# Editing an antibody Fv against ribosome-recycling factor

The target is ribosome-recycling factor from Finegoldia magna: MSKQILKDMETKADKTLHALKEELKTVRAGRANPSILDNIMVEYYGTSTPLKQVATISAPEARLLTIQPWDKSIMKEIEKQIQASNLGITPSNDGTIIRLPFPQLTEDRRKELTKVVKEYGEKSKVTIRSIRRDFVDDAKKMEKNAEISEDELHVLLDDIQSLTDKLTKEIDNIVTDKETELMEI

The starting antibody Fv is: VH: EVQLVQSGPEVKKPGASIKVSCRASGYTFTNDYVTWVRQAPGQGLEWMGWIDTNDGVTNSAQKFQGRVTMTTDTSTSTAYMEVRSLRSDDTAVYYCARIDLRDPADLGLEYWGQGTLVTVSS VL: DIVMTQSPLSLPVTLGQPASISCRSSRGLLNFFGFDSLNWFQQRPGQSPRRLIHNALFRDSGVPDRFSGSGSRTDFTLKISRVEAEDVGVYYCMQNYQLPFTFGQGTKVEIK

Folding the sequences together gives this model.
Amino acid sequence: MSKQILKDMETKADKTLHALKEELKTVRAGRANPSILDNIMVEYYGTSTPLKQVATISAPEARLLTIQPWDKSIMKEIEKQIQASNLGITPSNDGTIIRLPFPQLTEDRRKELTKVVKEYGEKSKVTIRSIRRDFVDDAKKMEKNAEISEDELHVLLDDIQSLTDKLTKEIDNIVTDKETELMEI
Amino acid sequence: EVQLVQSGPEVKKPGASIKVSCRASGYTFTNDYVTWVRQAPGQGLEWMGWIDTNDGVTNSAQKFQGRVTMTTDTSTSTAYMEVRSLRSDDTAVYYCARIDLRDPADLGLEYWGQGTLVTVSS
Amino acid sequence: DIVMTQSPLSLPVTLGQPASISCRSSRGLLNFFGFDSLNWFQQRPGQSPRRLIHNALFRDSGVPDRFSGSGSRTDFTLKISRVEAEDVGVYYCMQNYQLPFTFGQGTKVEIK
């Protein structure tokens, strides 16, 4: 019975940790990753089609993407959509391959991104503390309803706090790993 | 210090053209977009377009395509914007503004010229 | 084109009191680097615009710390923690997420 409360708490908290990891994927230091083009749509025979469905996208170097369309007729459409995007990158075209060179971020912008990462981490900890409060309240209700003893309540509250401390540390590690990644580039 | 100094105010008749200059100082001119924004009297701000100061490639808002020409002279660090076939509704203050292309995470309009009032009247 | 909608369009304020201006975009503005591509400008009477905030959250150098930006995705706010007489003017938001860049309608801040 008390083991189920801890399992339920861990399940909710894992969703918070997953959400944090997904948020941190949006924070980039200008490394070339084919996934940045996932949202690029091109007109192909009158249909808005994802770029990755009509071209090979590769990252041969840390700050270079290449796009090789399977059909050369869409080269200009691809360039148009990239120029209109929020990438801040001017494509170059040699007639068969489009190259996207990524400029390096300034130190000031890396510091601003580090602040964004820290704020995501703190928001995640606020959510974990809210989850802890809910499960503490549930545990206290169980004791009041005689589902568990006072001694069992004390053990359960200690276990809830230990899980909270573990999750908070895990958030700190996730944030620190991302901060290290941003400063290395 | 970064400065953008624009040419003085002008009065034009409908059908004429106007060429506004924007002289840049305090930075390396050739790593930027020079952006043009206008403001009709009592109205808000309207983005007109930009020019890449390295290769002269331009982008303009669709409503200005065909009437607006943007150029640069790198020897004087000066950008130019010309509006042809002026109409009375082209009366506005015309601003130049800088985008530093070496900072791709901040492509906003950090530095502005003082503005150039262009009045189009009969 | 991305539509930028400001509210209120007119904001009478009392000196020393806080003020808040809202800006909404017709689509999300999150760019490749993880910043929201949203800027705030101040235009004092008779002057050119001055940028206060870039990337939704970050004060430009030399901008007083009473100005702050917040929000994400489509909903953004400029706050002035304590309005001073020099803060009179029109405030604009602008997206630089995609071309053409577009501005909000402006919010005129006046001392009552």
């Amino acid at each position: 019975m008390s083991k189920q409360i801890l399992k339920d708490m861990e399940t909710k908290a894992d969703k918070t940790l997953h959400a944090l990891k997904e948020e941190l994927k949006t924070v980039r230091a200008g490394r070339a990753n084919p996934s940045i083009l996932d949202n690029i749509m091109v007109e192909y025979y009158g249909t808005s089609t994802p770029l990755k469905q009509v071209a090979t996208i590769s990252a041969p170097e840390a700050r270079l993407l290449t796009i090789q369309p399977w059909d050369k007729s869409i080269m200009k459409e691809i360039e148009k959509q990239i120029q209109a995007s929020n990438l801040g990158i001017t494509p170059s075209n040699d007639g068969t391959i489009i190259r996207l060179p990524f400029p390096q971020l300034t130190e000031d912008r890396r510091k601003e991104l580090t602040k964004v990462v820290k704020e995501y981490g703190e928001k995640s900890k606020v959510t974990i503390r809210s989850i802890r409060r809910d499960f503490v309240d549930d545990a206290k209700k169980m004791e009041k309803n005689a589902e568990i003893s006072e001694d069992e309540l004390h053990v359960l509250l200690d276990d809830i706090q230990s899980l909270t401390d573990k999750l908070t540390k895990e958030i700190d590690n996730i944030v620190t790993d991302k901060e290290t990644e941003l400063m290395e580039i | 210090e970064v400065q953008l100094v624009q040419s003085g105010p002008e009065v034009k008749k409908p059908g004429a053209s106007i060429k506004v200059s924007c002289r840049a100082s305090g930075y390396t001119f050739t790593n930027d977009y020079v952006t043009w924004v206008r403001q009709a009297p009592g109205q808000g701000l309207e983005w007109m377009g930009w020019i890449d100061t390295n290769d002269g490639v331009t982008n303009s808002a669709q409503k200005f395509q065909g009437r607006v020409t943007m150029t640069t002279d790198t020897s004087t660090s000066t950008a130019y914007m010309e509006v042809r076939s002026l109409r009375s509704d082209d009366t506005a203050v015309y601003y130049c503004a800088r985008i530093d292309l070496r900072d791709p995470a901040d492509l906003g309009l950090e530095y502005w010229g003082q503005g150039t009032l262009v009045t189009v009247s009969s | 084109d991305i539509v930028m909608t400001q509210s209120p369009l007119s904001l009478p304020v009392t000196l020393g009191q806080p003020a808040s201006i809202s800006c909404r975009s017709s689509r999300g503005l999150l760019n490749f680097f993880g910043f929201d591509s949203l800027n705030w400008f101040q235009q004092r009477p008779g002057q050119s615009p001055r940028r206060l905030i870039h990337n939704a959250l970050f004060r430009d150098s030399g901008v007083p710390d009473r100005f702050s930006g917040s929000g994400s995705r489509t909903d953004f706010t400029l706050k002035i923690s304590r309005v001073e007489a020099e803060d009179v003017g029109v405030y604009y938001c602008m997206q630089n997420y995609q071309l053409p860049f577009t501005f909000g309608q402006g919010t005129k801040v006046e001392i009552k």

The site spans a target loop around Arg28, loops running through Gly88 and Pro103, and a helical face bearing Arg109, Glu112 and Val116. Numbering is sequential along each chain. Binder residues are labelled heavy or light, and all others are the target's. Every structure and binding outcome here is computed, with nothing measured.

## Round 1: heavy L101V

Heavy L101V is predicted to weaken binding sharply against the starting design, our first running best. Neither side chain at this CDR-H3 position holds a steady target contact. Yet the pose shifts, costing light Gly34 its backbone hydrogen bond to Thr26 and light Phe32 its packing on Arg28. The effect may be indirect, through loop shape.

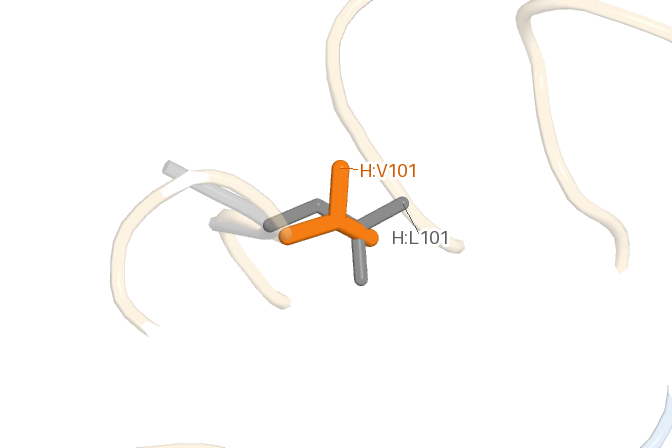
Heavy L101V, with the old binder overlaid on the new pose and no target residue near enough to draw; close-ups show old side chains gray, new ones orange and target residues blue. These views use one predicted model apiece and draw its polar contacts as dashes; some don't hold up in repeat predictions, and the text doesn't count them.

## Round 2: heavy A105R

Heavy A105R comes out far behind in the prediction. Heavy Ala105 packs against Arg109, whereas the variant has no reliable pose. A long, positive side chain beside that arginine plausibly brings both crowding and repulsion.

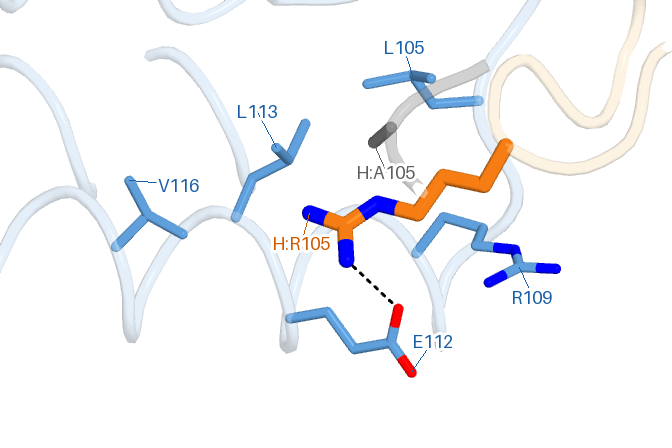
Heavy A105R beside target Leu105, Arg109 and Glu112.

## Round 3: light F58R

Light F58R is much less likely to bind, by the model. The CDR-L2 phenylalanine lies against Glu112 and Val116, and with arginine the binder cannot be placed confidently. Arginine could in principle pair with the glutamate, but this spot seems to prefer flat, nonpolar packing.

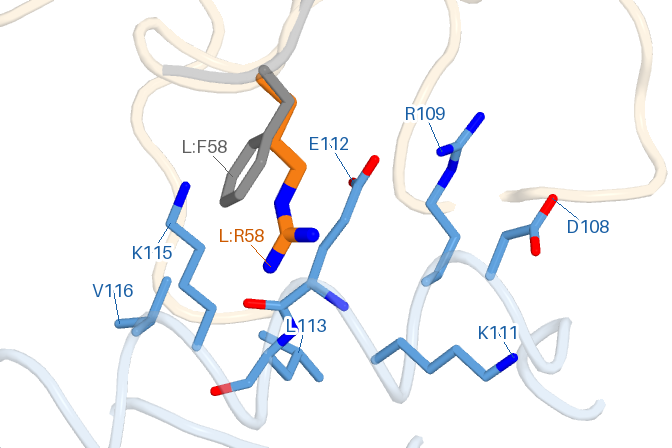
Light F58R on the earlier pose, near Glu112, Lys115 and Val116.

## Round 4: light L30F, F33P and F58L

Light L30F, F33P and F58L give what is expected to be a far weaker binder, with no dependable pose. Originally, light Leu30 touches Thr26, light Phe58 covers the helix, and light Phe33 packs on Gly30 and Leu105 while pairing backbones with Arg28. Proline lacks both the aromatic ring and a backbone NH, making it one suspect among three.

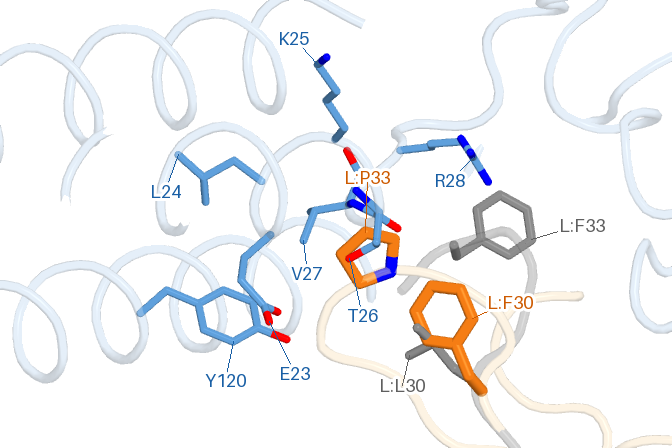
Light F33P and L30F on the earlier pose, near Thr26, Val27 and Arg28.

## Round 5: heavy P104S, light L30V and Y97R

Heavy P104S with light L30V and Y97R falls far behind in the prediction. Heavy Pro104 rests on Pro103, light Leu30 on Thr26, and light Tyr97 grazes Ser85 and Asn86. The variant's pose is uncertain. Serine might loosen CDR-H3, but the edits cannot be separated.

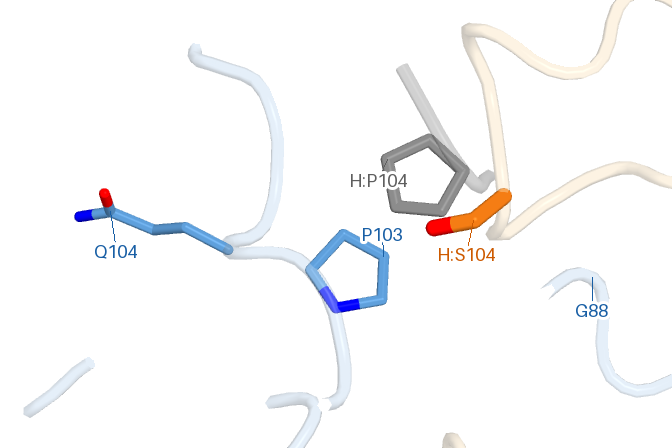
Heavy P104S near target Gly88, Pro103 and Gln104.

## Round 6: light L30Y, N31R and F35L

Light L30Y, N31R and F35L are predicted to weaken binding greatly. These CDR-L1 edits enlarge the residue against Thr26, add charge where there is no steady contact, and remove the ring packed on Glu112 and Leu113. No convincing pose emerges to show which matters.

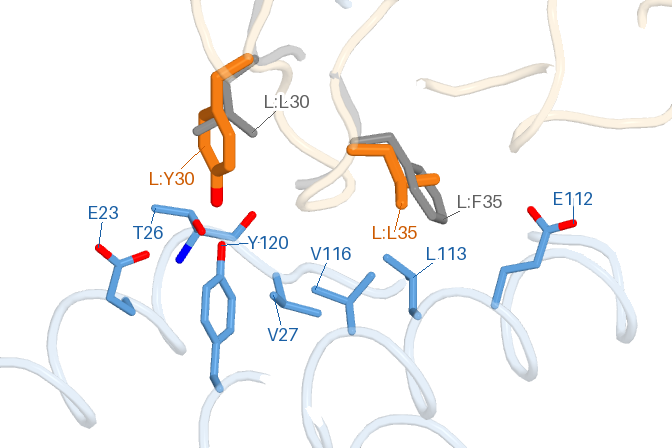
Light L30Y and F35L on the earlier pose, near Thr26, Glu112 and Leu113.

## Round 7: heavy D106P

Heavy D106P is far less likely to bind, by the model. The aspartate packs against Arg109 and forms a salt bridge with it. Proline removes the charge and restricts the CDR-H3 backbone, and either could explain why the variant has no trustworthy pose.

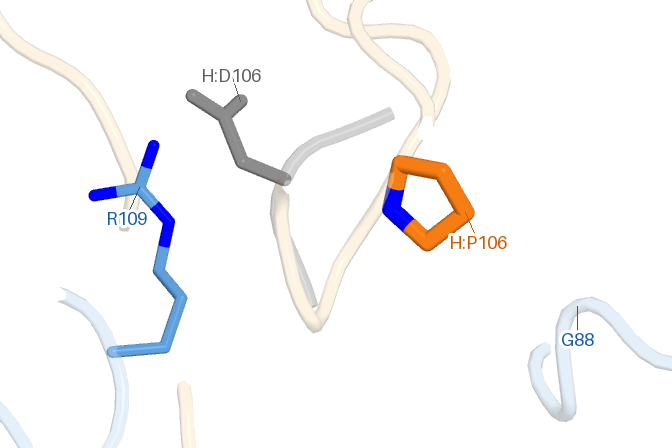
Heavy D106P on the earlier pose, with Gly88 and Arg109.

## Round 8: heavy T53P, light F32Y and Y97L

Heavy T53P with light F32Y and Y97L is expected to be a much weaker binder, and its placement is unresolved. Light Phe32 nestles among Arg28, Gly30, Ile36, Leu87 and Phe102, while the other two positions make little or no contact. Proline could distort CDR-H2, though no edit is isolated.

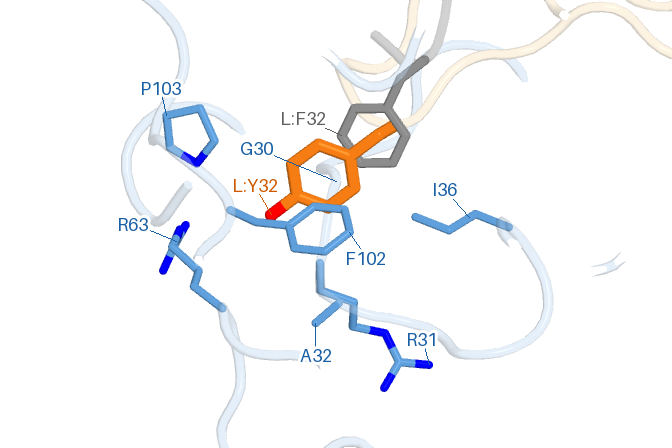
Light F32Y near Arg31, Ile36 and Phe102.

## Round 9: light F32Y and F33Y

Light F32Y and F33Y are predicted to strengthen binding, and both carry forward into a new running best. Light Tyr32 keeps its contacts with Arg28 and Ile36, gives up packing on Gly30, Leu87 and Phe102, and gains a hydrogen bond to the Arg31 backbone, presumably through its hydroxyl. Light Tyr33 preserves the old contacts, and light Arg51 no longer sits close to the like-charged Arg109.

The credit belongs to the pair. Still, F32Y is evidently tolerated, which points suspicion toward its companions in round 8.

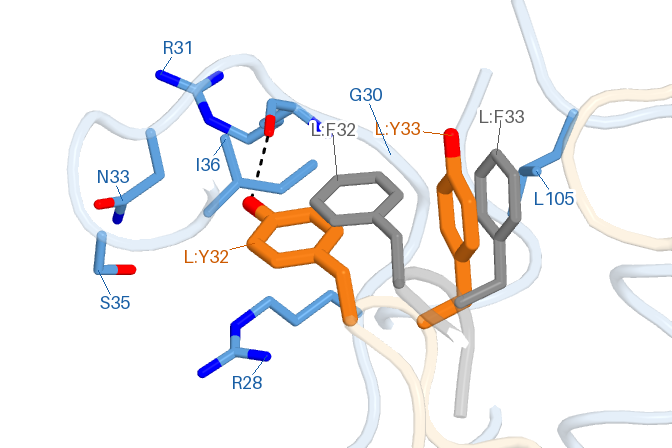
Light F32Y and F33Y with Arg28, Arg31, Ile36 and Leu105.

## Round 10: heavy D55Y

Heavy D55Y comes out ahead in the prediction and joins the running best. The CDR-H2 aspartate only brushes Gln83 and Thr90, whereas tyrosine packs against Thr90. A broad ring probably reaches surface that the short, charged side chain leaves uncovered.

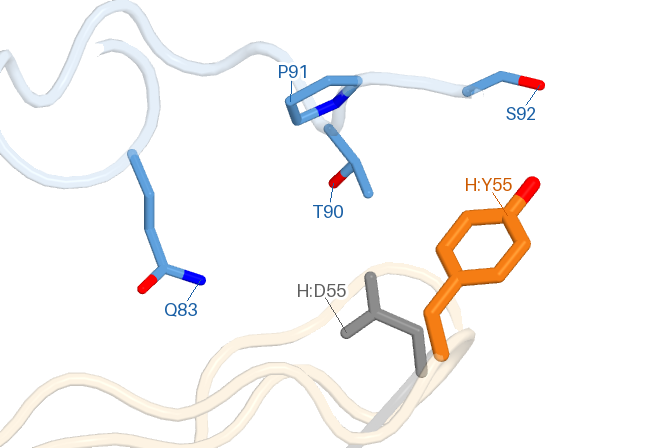
Heavy D55Y near Gln83, Thr90 and Pro91.

## Round 11: light Y33N

Light Y33N is predicted to weaken binding severely. Packing on Gly30 and Leu105 and the backbone bond to Arg28 give way to glancing contacts. The pose moves, separating heavy Tyr55 from Thr90 and breaking the salt bridge from heavy Asp103 to Arg109. Since phenylalanine and tyrosine both hold this position, the ring likely seats the backbone against Arg28.

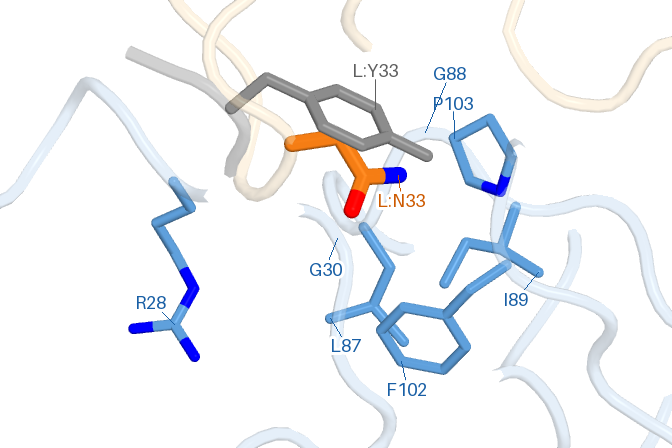
Light Y33N with Arg28, Gly30, Leu87 and Pro103.

## Round 12: heavy D106W, light G34I and F35M

Heavy D106W with light G34I and F35M lands far behind in the prediction, without a credible pose. In the running best, heavy Asp106 packs on Arg109, light Gly34 pairs backbones with Thr26, and light Phe35 covers Arg109, Glu112 and Leu113. Added bulk at the first two positions or the lost ring at the third could be responsible.

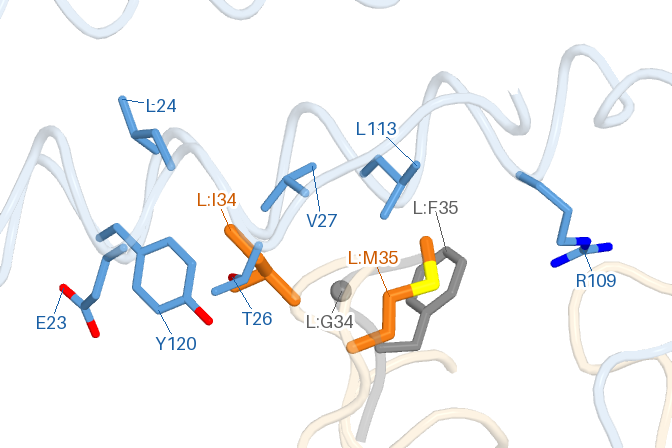
Light F35M and G34I on the earlier pose, near Thr26, Arg109 and Leu113.

## Round 13: light Y32G, Y97N and F101W

Light Y32G, Y97N and F101W make binding much less likely, by the model. The glycine loses the contacts with Arg28, Arg31 and Ile36, and the tryptophan loses the packing on Asn86. In a shifted pose, light Gly32 and light Asn97 form backbone bonds to Leu87 and Gly88. These apparently cannot compensate, especially as heavy Asp103 stops packing on Thr106 and Arg109.

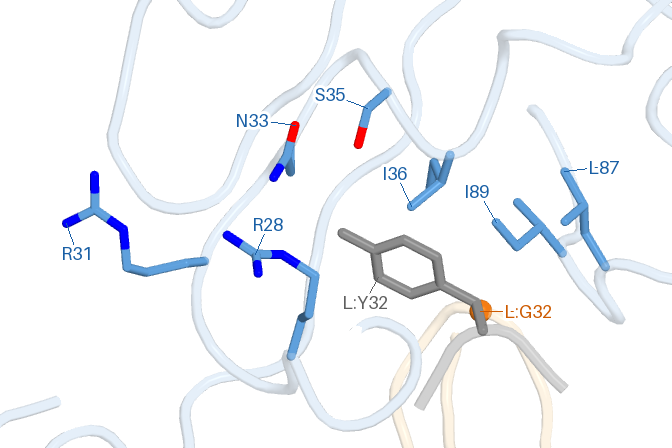
Light Y32G near Arg28, Arg31, Ile36 and Leu87.

## Round 14: heavy D103S, light Y32M and F101W

Heavy D103S with light Y32M and F101W is expected to be a far weaker binder. Serine drops the Arg109 salt bridge, tryptophan again has no steady contact, and the pose shifts. Methionine packs among Ile36, Leu87, Ile89 and Phe102 but lacks the hydrogen bonds to Arg28 and Arg31. Nonpolar packing seems insufficient to offset these combined losses.

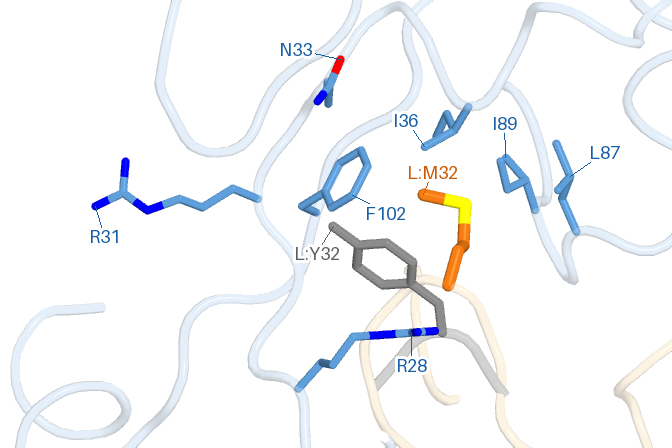
Light Y32M among Ile36, Leu87, Ile89 and Phe102.

## Round 15: heavy V57I and A105G, light L57Q

Heavy V57I and A105G with light L57Q are predicted to strengthen binding, so all three enter the running best. Where valine only skims Gln83, heavy Ile57 packs against it and hydrogen bonds to it through the backbone. Light Gln57 trades a faint Val116 contact for a hydrogen bond to Glu119. Heavy Gly105 eases away from Arg109, and heavy Pro104 stops packing on Gly88. The new bonds may outweigh the lost packing, but no edit earns individual credit.

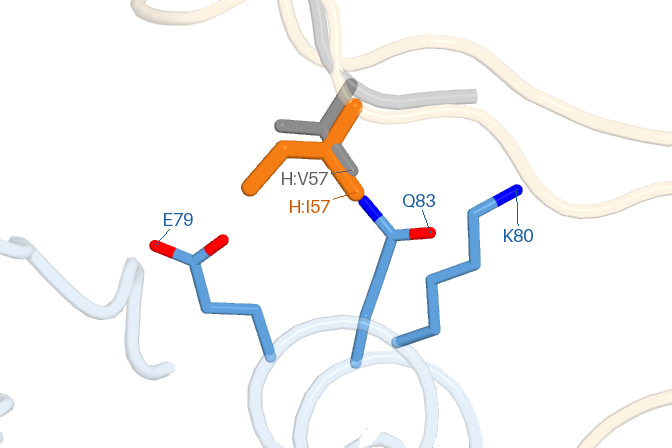
Heavy V57I beside Glu79, Lys80 and Gln83.

## Round 16: heavy L101Y and L107Q, light F101P

Heavy L101Y and L107Q with light F101P come out behind in the prediction. In the running best, both leucines pack on Gly88, and heavy Leu107 and light Phe101 pack on Asn86. Afterwards, the tyrosine reaches target Pro101, the glutamine just brushes Gly88, and the proline has no steady contact. The pose shifts and heavy Trp50 loses its Gln83 hydrogen bond, suggesting that the original nonpolar trio helps position the binder.

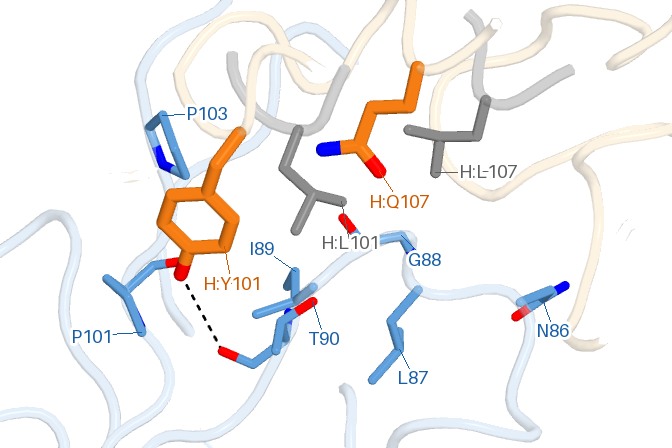
Heavy L101Y and L107Q near target Asn86, Gly88 and Pro101.

## The overall best

The round 15 design carries light F32Y, F33Y and L57Q with heavy D55Y, V57I and A105G. It has a confidently modelled interface and is expected to be a much stronger binder than the start.

Its sequence is: VH: EVQLVQSGPEVKKPGASIKVSCRASGYTFTNDYVTWVRQAPGQGLEWMGWIDTNYGITNSAQKFQGRVTMTTDTSTSTAYMEVRSLRSDDTAVYYCARIDLRDPGDLGLEYWGQGTLVTVSS VL: DIVMTQSPLSLPVTLGQPASISCRSSRGLLNYYGFDSLNWFQQRPGQSPRRLIHNAQFRDSGVPDRFSGSGSRTDFTLKISRVEAEDVGVYYCMQNYQLPFTFGQGTKVEIK

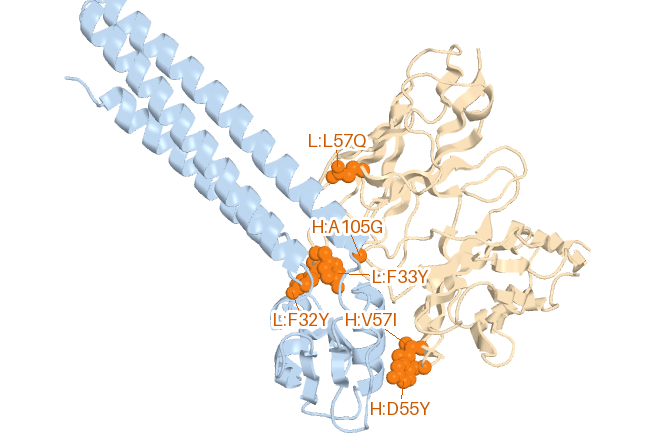
The final complex, target pale blue and binder pale orange, with side chains that differ from the start as orange spheres.

## What this target wants

At the Arg28 loop, the predictions favor aromatics at light 32 and 33, with the tyrosine pair preferred, and backbone hydrogen bonds to Arg28 and Thr26, the latter from light Gly34. Along the helical face, they favor phenylalanines at light 35 and 58, aspartates at heavy 103 and 106 near Arg109, a small residue at heavy 105, and a polar partner for Glu119 at light 57.

From Gln83 to Thr90, the favored design packs with heavy Tyr55, heavy Ile57, leucines at heavy 101 and 107, and light Phe101. Several of these preferences rest on grouped edits and remain tentative.

The single edits give the clearest predicted warnings: avoid arginine at heavy 105 or light 58, proline at heavy 106, asparagine at light 33, and valine at heavy 101. That last case suggests that even a residue with no steady contact can matter to the pose.